Scientist: The target is a PRE_C2HC domain-containing protein: MRLVKKARKSHPMFKLLPIRLRPGGVNLDQFLFESELSEAELEEYGFQFEDVSDEIGPARACLICADKNRYFILQLRPKMPEVRLHVWGVTTVDIAEQIDQFAAATGFKAEKISYRIDQRYVG

The starting binder is a nanobody, numbered sequentially along its chain: QVQLQESGGGLVQPGGSLRLSCAASGDLGYILSVGWYRQAPGHQRELVAVKTGSGREKYTESVKGRFTISRDNARKMVYLQMNSLKPEDTAVYYCNAELIRRIGGRDREGDYWGQGTQVTVSS

Co-folded model of the target and the binder:
């Protein structure tokens, strides 16, 4: 139960969904970007994280649905000493388009993006 | 197949210095972080130093000011410069990399480790 209010922001253009209610057939296996945020900054966006675990270990995750049924998973791992947000989308939509959709839906500031997968050499 | 191989460990007197190296090979994909961990007999493996893709560095308190992590991206090398060594620094040191690799058209996050190199600080 969180009492942090976002009363001064416009209505966010996304819904929070429980992780277990991820729609079938939607594979959120495209890494989009990493951001380094403080907890205070993260809380201002209205994301709510659940404890989860996968083959790498424990993590905190947040599932959102934006306009046009566009889904994203936001992820934090406690292994790192800094808050590092990882944002994941679908493999079937252009990466830059998804990042723009995420930013539009959430108000996420582009200058907070540390790494974009489409703008870095991989390998 | 990602491989990490440490080198540079050995026996050193208190107050001495060592430089650990970690050579990475294989298809690394996108590097989220590199780091060094250590494990002494009877203790859990603990973080020593981590460097994120954005260049942010974090160190465990007991090594701050004495140890420095660095990367050479062109050579796929990670280093740990250890100065002013103390007997309590005696441990096996492990190189770590957090990667995003594309496997079967999907991005997969993974944690990769070397075999370790022994550092012994003793008179």
């Amino acid at each position: 139960m969180r009492l942090v209010k976002k009363a001064r922001k416009s209505h966010p253009m996304f819904k929070l969904l429980p992780i277990r209610l991820r729609p079938g057939g939607v594979n959120l296996d495209q890494f989009l970007f990493e951001s380094e945020l403080s907890e205070a900054e993260l809380e201002e966006y209205g994301f709510q994280f659940e404890d989860v675990s996968d083959e790498i270990g424990p993590a905190r995750a947040c599932l959102i649905c934006a306009d046009k049924n566009r889904y994203f998973i936001l992820q934090l791992r406690p292994k790192m000493p800094e808050v590092r947000l990882h944002v994941w989308g679908v493999t079937t939509v252009d990466i830059a388009e998804q990042i723009d959709q995420f930013a539009a839906a959430t108000g996420f500031k582009a200058e907070k993006i540390s790494y974009r997968i489409d703008q870095r050499y991989v390998g | 197949q990602v491989q990490l191989q440490e080198s540079g460990g050995g026996l050193v007197q208190p107050g001495g210095s060592l430089r650990l190296s970690c050579a990475a090979s294989g298809d690394l994909g996108y590097i989220l972080s590199v780091g060094w961990y250590r494990q002494a007999p009877g203790h859990q493996r603990e973080l020593v130093a981590v460097k994120t893709g954005s260049g942010r560095e974090k160190y465990t308190e007991s090594v701050k000011g004495r140890f420095t992590i660095s990367r050479d991206n062109a050579r796929k090398m990670v280093y740990l410069q250890m100065n002013s060594l103390k007997p309590e620094d005696t441990a096996v040191y492990y190189c770590n990399a957090e990667l995003i690799r594309r496997i079967g058209g999907r991005d997969r996050e993974g944690d990769y480790w070397g075999q370790g190199t022994q550092v012994t600080v003793s008179s």

Colleague: All the structures and binding effects we discuss are computed, not measured.

Scientist: If we make Ser33→Asp and Thr52→Ser in the binder, do we lose affinity?

Colleague: Yes, predicted affinity falls. Asp33 gains a salt bridge to target Arg84, but binder Glu98 loses its own, so the two acids may compete. Arg84 also loses its packing with binder position 52 and its hydrogen bond to the binder's Leu32 backbone. The starting design remains the parent.

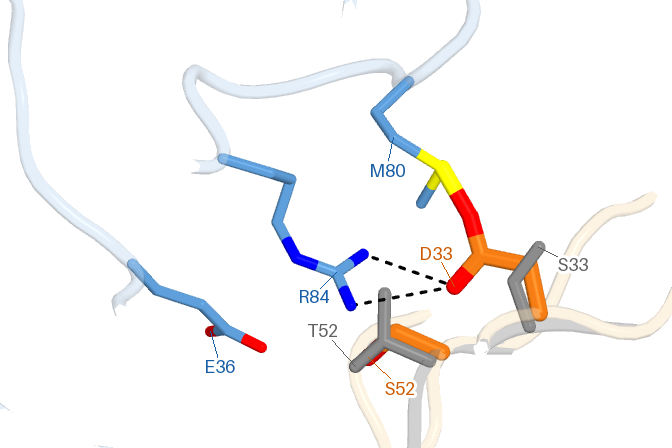
Ser33→Asp and Thr52→Ser near target Glu36, Met80 and Arg84, with old side chains gray, new ones orange and target residues blue. Here and below, any dashes link polar atoms that lie close in one sampled model; the discussion ignores those that don't recur across predictions.

Scientist: Following Leu32→His and Ile100→Asp, how does the variant compare with the parent?

Colleague: It is predicted to bind far worse. In the parent, Leu32 rests against target Phe31 and His86, and Ile100 against target Phe31 and Trp88. Polar replacements probably suit that aromatic surface poorly, though the variant cannot be placed reliably enough to tell.

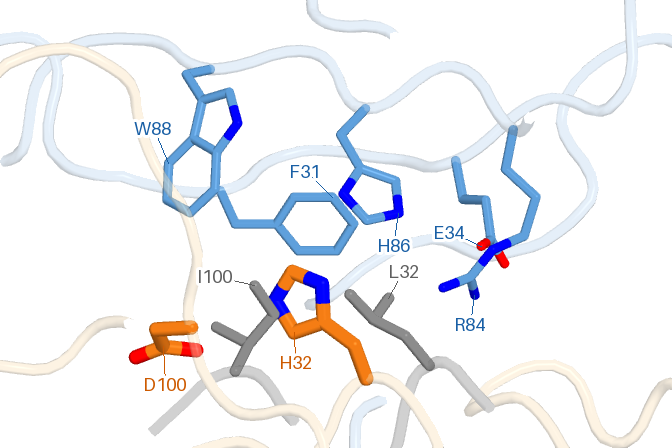
Leu32→His and Ile100→Asp near target Phe31, His86 and Trp88.

Scientist: Does Thr52→Arg reduce binding?

Colleague: No, it increases predicted binding, and this variant becomes the parent. Like threonine, arginine lies against target Arg84, but it also forms salt bridges with target Glu36 and Glu82. These presumably outweigh the repulsion from Arg84's nearby positive charge.

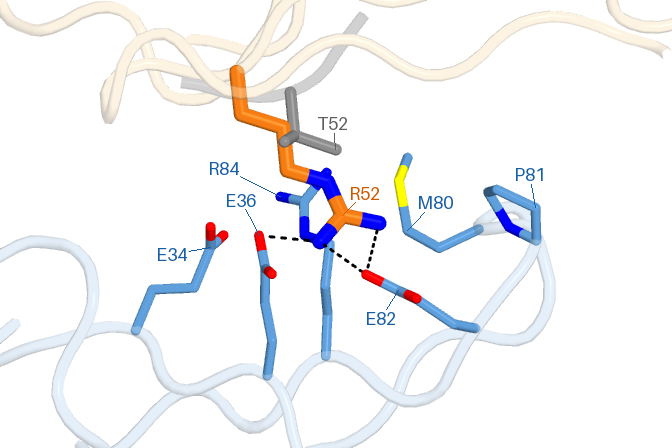
Thr52→Arg among target Glu36, Glu82 and Arg84.

Scientist: Before I put Leu32→Ser and Ser33→Thr on the order sheet, do they hurt binding?

Colleague: Yes, modelled binding suffers badly. Leu32 now contacts target Phe31 and Tyr115, while Ser33 has no consistent partner. Losing leucine's hydrophobic bulk is a plausible cause, but no dependable structure emerges to check that against.

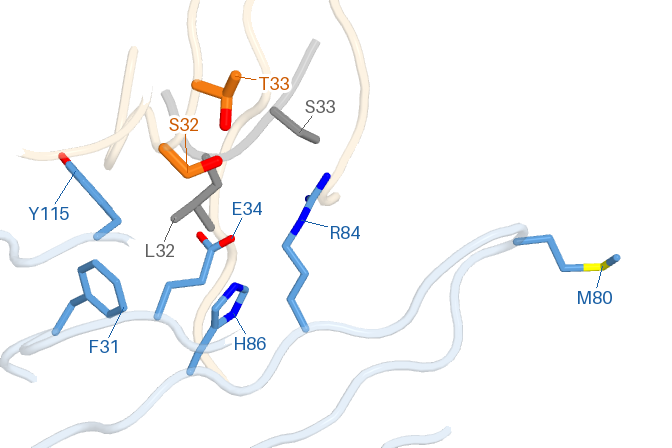
Leu32→Ser and Ser33→Thr near target Phe31, Arg84 and Tyr115.

Scientist: Characterise the effect of Asp107→Asn on binding.

Colleague: Strongly unfavourable in the prediction. Asp107 pairs backbone to backbone with target Asp29, hydrogen-bonds to target Gln30 and the Phe31 backbone, and nestles against Gln30, Phe31 and Trp88. Asparagine holds only Asp29. Its amide replaces an acceptor oxygen with a donor group, which may be enough to disrupt this network.

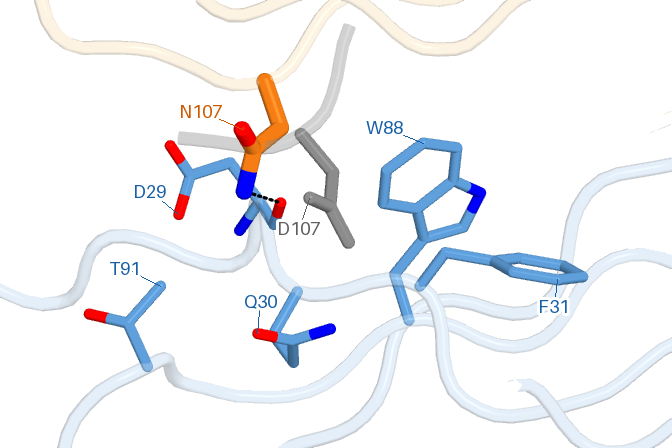
Asp107→Asn beside target Asp29, Gln30, Phe31 and Trp88.

Scientist: Tell me what Ile31→Gly and Gly55→Glu do to affinity.

Colleague: They lower predicted affinity sharply. Ile31 only grazes target Tyr115, Gly55 has no lasting contact, and the variant's placement is uncertain, so contacts don't explain the drop. Adding one glycine and removing another might change the shapes the loops prefer.

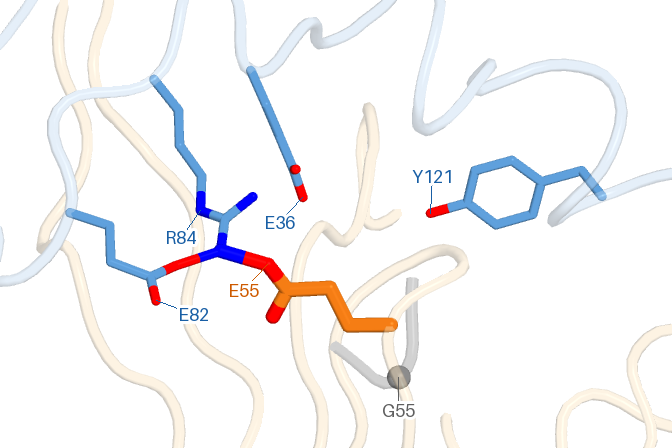
Gly55→Glu with target Glu36, Glu82, Arg84 and Tyr121.

Scientist: If we make Gly105→Ala and Glu109→Ser, do we lose affinity?

Colleague: Yes, computed affinity falls. Position 105 just brushes target Thr91 either way. Glu109, however, lies along target Ile56, Arg77 and Trp88, with a salt bridge to Arg77 and a hydrogen bond to target Gln75. Serine seems too short to replace those contacts.

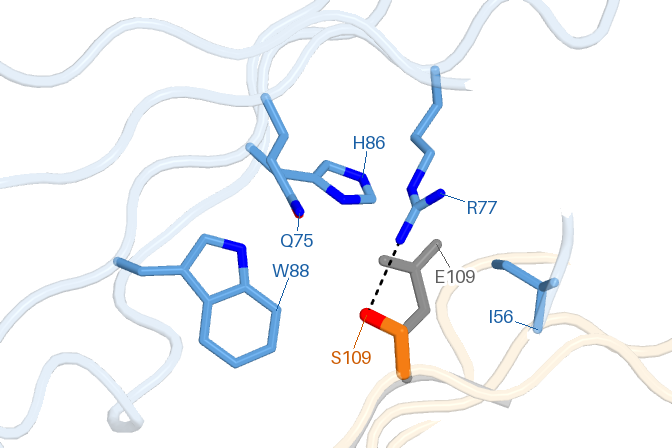
Glu109→Ser near target Ile56, Gln75, Arg77 and Trp88.

Scientist: Following Tyr30→Asn and Gly53→Ala, how does binding compare with the parent's?

Colleague: It is predicted to be better, and both mutations carry forward. Asn30 keeps tyrosine's contact with target Ile117 and adds a hydrogen bond to target Tyr115. Ala53 settles against that same tyrosine, which glycine hardly reaches. Either the new bond or the added methyl could account for the gain.

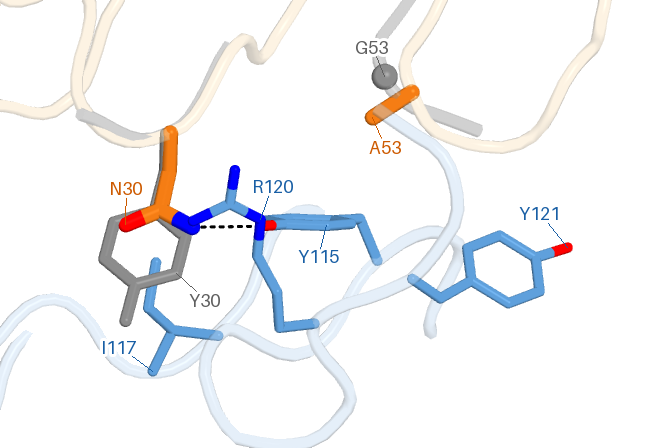
Tyr30→Asn and Gly53→Ala near target Tyr115, Ile117 and Tyr121.

Scientist: Do Gly29→Leu and Ala53→Ser reduce binding?

Colleague: Yes, they greatly reduce predicted binding. Leu29 skims target Tyr115, Arg120 and Tyr121, where glycine has no stable contact, and Ser53 meets Tyr115 as alanine does. The contacts offer no clear explanation, though the loop may need glycine's flexibility.

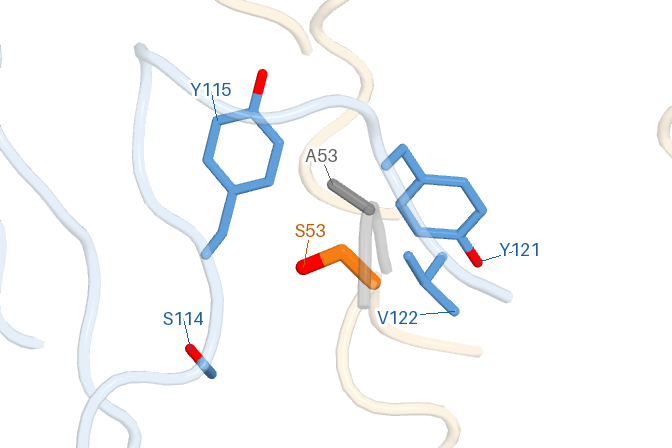
Ala53→Ser beside target Ser114, Tyr115 and Tyr121.

Scientist: Before I order Arg56→Leu with Arg102→Ile, does that pair hurt binding?

Colleague: Yes, binding is expected to suffer severely. Leu56 gives up arginine's salt bridge to target Glu36 and finds no replacement. Ile102 trades a hydrogen bond to target Gln30 for packing against target Trp88. The new hydrophobic contact apparently cannot repay the lost polar ones.

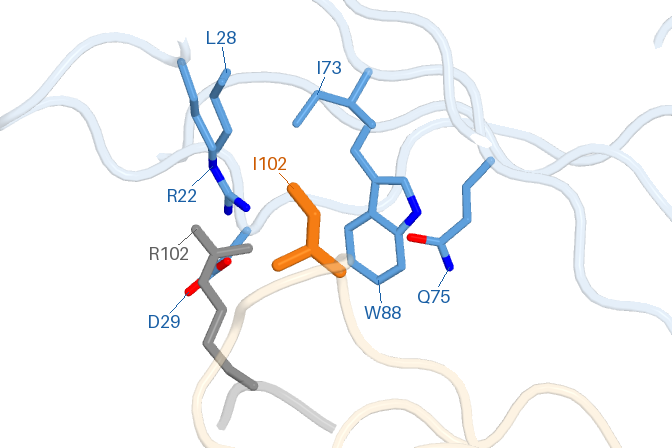
Arg102→Ile near target Asp29 and Trp88, with the old binder superimposed on the new pose.

Scientist: Characterise the effect of Lys58→Leu and Glu109→Tyr.

Colleague: Favourable: predicted binding improves, making this the parent. Leu58 exchanges a salt bridge with target Glu82 for contact with target Pro81, while binder Arg52 pairs with Glu82. Tyr109 loses glutamate's polar bonds but still covers target Ile56, Arg77 and Trp88, and adds His86. A broad ring may suit that patch, although the two mutations' contributions can't be separated.

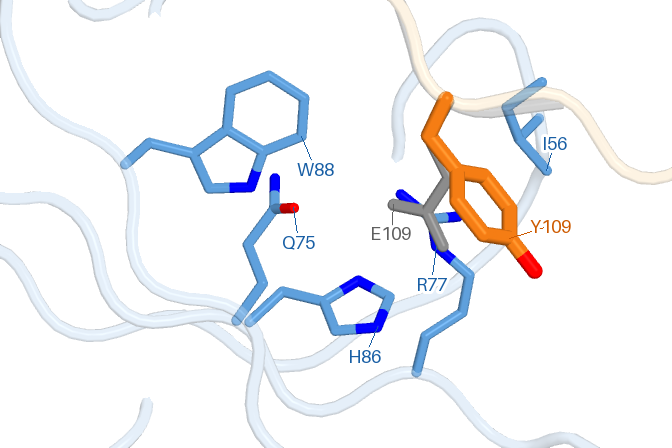
Glu109→Tyr against target Ile56, Arg77, His86 and Trp88.

Scientist: Tell me what Arg56→Asn and Ile100→Ala do to affinity.

Colleague: They lower it substantially in the prediction. Asn56 offers a hydrogen bond to target Glu36 in place of salt bridges to both Glu36 and Glu82. Ile100 fits against target Phe31, Trp88 and Ile117, whereas alanine scarcely reaches Phe31. Lost charge pairing and lost hydrophobic packing could both matter.

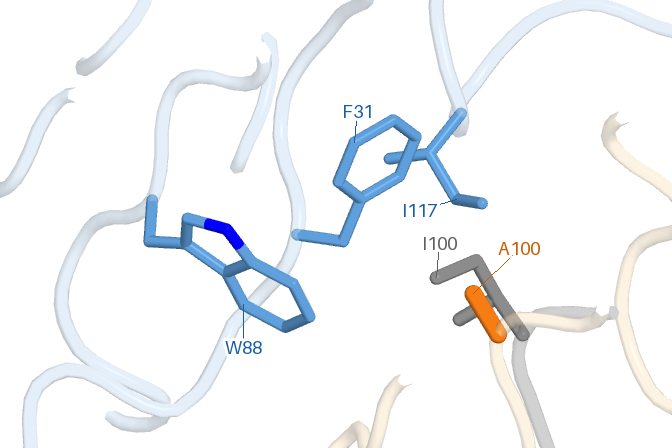
Ile100→Ala near target Phe31, Trp88 and Ile117.

Scientist: If we make Tyr109→Gly and Gly110→Pro, do we lose affinity?

Colleague: Yes, predicted affinity falls steeply. Glycine gives up all of the ring's packing with target Ile56, Arg77, His86 and Trp88, echoing the variant with serine there. Position 110 has no regular partner before or after, but proline could also distort the loop by restricting its backbone.

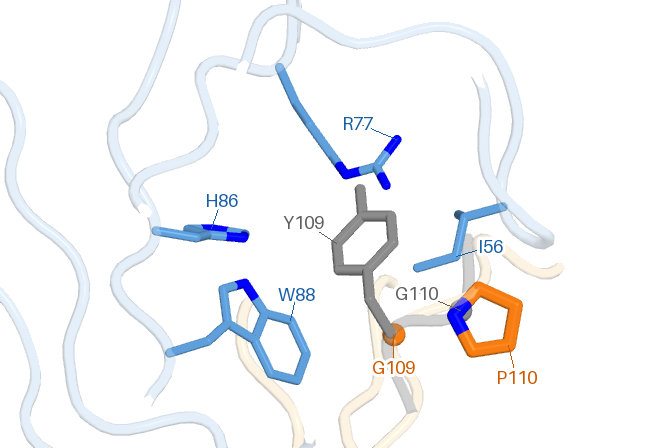
Tyr109→Gly and Gly110→Pro with target Ile56, Arg77, His86 and Trp88.

Scientist: Following Leu32→Phe and Gly110→Met, how does the variant compare with the parent?

Colleague: Its modelled binding is much worse. Phe32 keeps target Tyr115 but leaves target Phe31 for Glu34 and His86. Met110, like glycine, makes no sustained contact. Binder Glu98 now sits near the like-charged Glu34, and binder Tyr37 loses its hold on target Met80. The larger ring may shift the interface, or losing glycine may strain the loop.

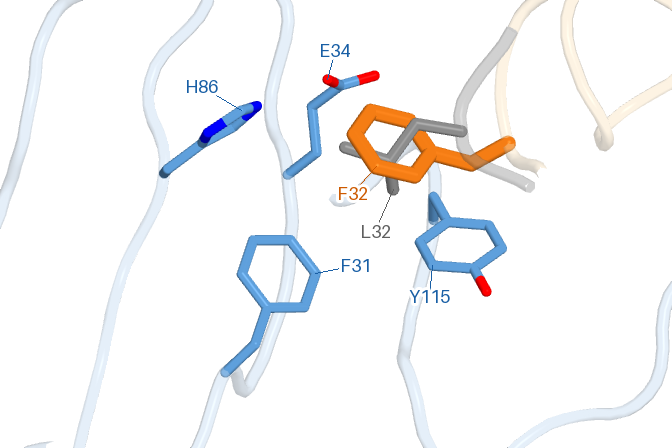
Leu32→Phe among target Phe31, Glu34, His86 and Tyr115.

Scientist: Does Asp107→Asn reduce binding in the current parent?

Colleague: Yes, it reduces predicted binding, though less drastically than before. Of aspartate's network with target Asp29, Gln30, Phe31 and Trp88, asparagine has only a hydrogen bond to the Asp29 backbone. Binder Arg102 loses its bond to Gln30 in both backgrounds, suggesting that aspartate also helps organise its loop.

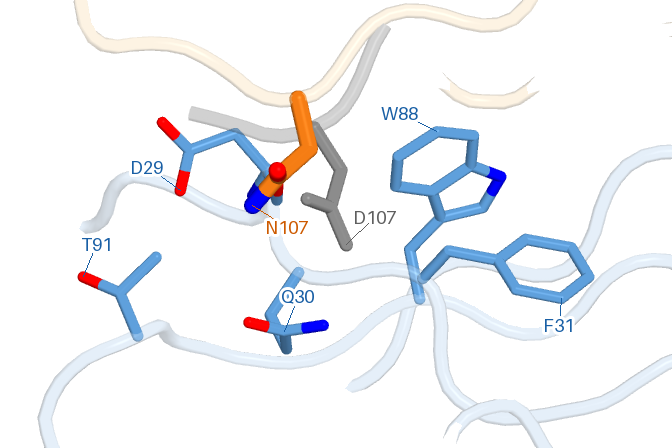
Asp107→Asn near target Asp29, Gln30, Phe31 and Trp88.

Scientist: Before I put Arg52→Thr with Asp107→Asn on the order sheet, do they hurt binding?

Colleague: Yes, computed binding suffers greatly. Asn107 again holds only target Asp29, while Thr52 loses the salt bridges to target Glu36 and Glu82 and a backbone hydrogen bond to target Tyr121. The drop exceeds that of Asp107→Asn alone in this parent, supporting a separate contribution from Arg52.

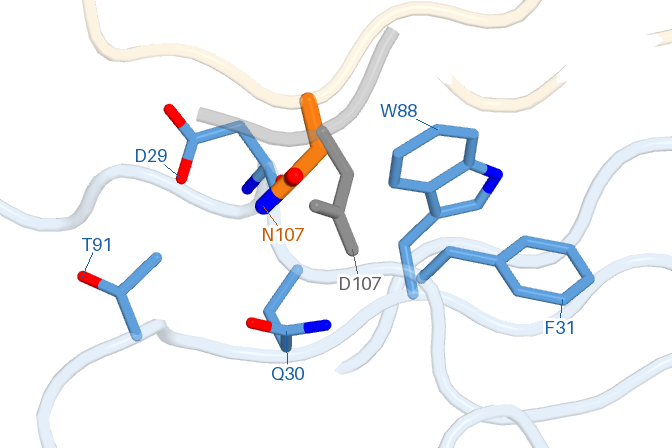
Asp107→Asn with target Asp29, Gln30, Phe31 and Trp88.

Scientist: Characterise the effect of Ala53→Leu and Asp107→Tyr.

Colleague: Very unfavourable for predicted binding. Leu53 meets target Tyr115 and Tyr121, just as alanine does. Tyr107 retains backbone pairing with target Asp29 and touches target Gln30, but loses the hydrogen bonds to Gln30 and target Phe31. That loss is a likely cause, although leucine's bulk may contribute.

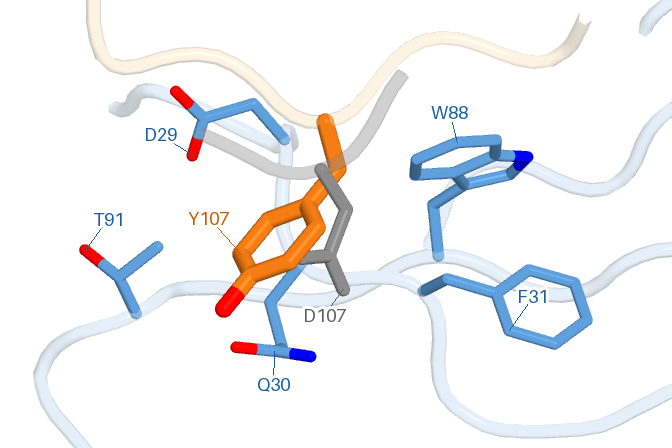
Asp107→Tyr beside target Asp29, Gln30, Phe31 and Trp88.

Scientist: Tell me what Arg56→Asn and Asp107→Arg do to affinity.

Colleague: They lower expected affinity dramatically. Asn56 again trades its salt bridges for a hydrogen bond to target Glu36. Arg107 merely leans on target Gln30, without aspartate's hydrogen bonds. A long, positive donor is probably a poor substitute for a compact, negative acceptor.

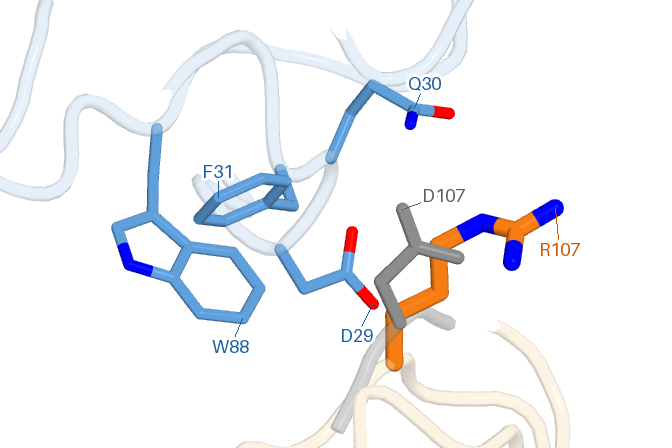
Asp107→Arg near target Asp29, Gln30, Phe31 and Trp88.

Scientist: Which design comes out best overall?

Colleague: The one carrying Tyr30→Asn, Thr52→Arg, Gly53→Ala, Lys58→Leu and Glu109→Tyr. It is predicted to bind far better than the start, with a confidently modelled interface.

Its sequence is: QVQLQESGGGLVQPGGSLRLSCAASGDLGNILSVGWYRQAPGHQRELVAVKRASGRELYTESVKGRFTISRDNARKMVYLQMNSLKPEDTAVYYCNAELIRRIGGRDRYGDYWGQGTQVTVSS

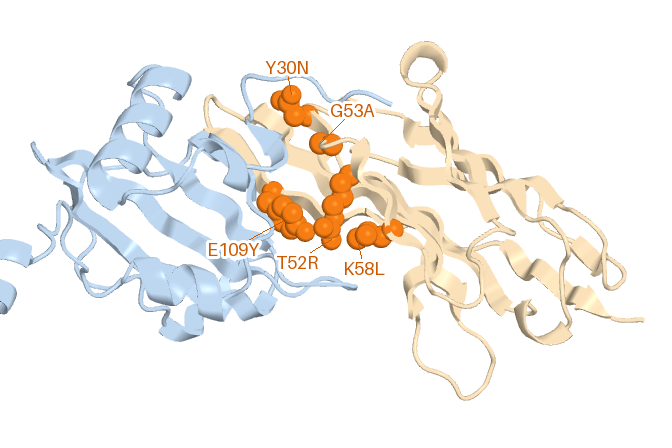
The final complex, with the target pale blue, the binder pale orange and side chains that differ from the start as orange spheres.

Scientist: So what does this target want from a binder?

Colleague: The predictions favour aspartate at binder position 107, hydrogen-bonding along target Asp29 to Phe31, and arginine at binder position 52, pairing with target Glu36 and Glu82. Those preferences rest on single mutations, so they are the firmest.

The rest come from paired mutations and are more tentative. Binder Arg56 supplies further positive charge to the acidic patch. Binder Leu32 and Ile100 provide medium-sized aliphatic side chains around target Phe31. Binder position 109 seems to need enough reach to cover target Ile56, Arg77 and Trp88, as tyrosine does. Binder Asn30 and Ala53 are favoured together near target Ile117 and Tyr115, and binder Leu58 offers a nonpolar face to target Pro81.

The predictions argue against replacing the binder's Asp107, even with asparagine, removing its positive charge at 52 or 56, shortening 100 or 109, or making 32 polar or aromatic. Its glycines at 29, 55 and 110 also deserve caution: they make no consistent contact, yet every variant replacing one is predicted to bind far worse.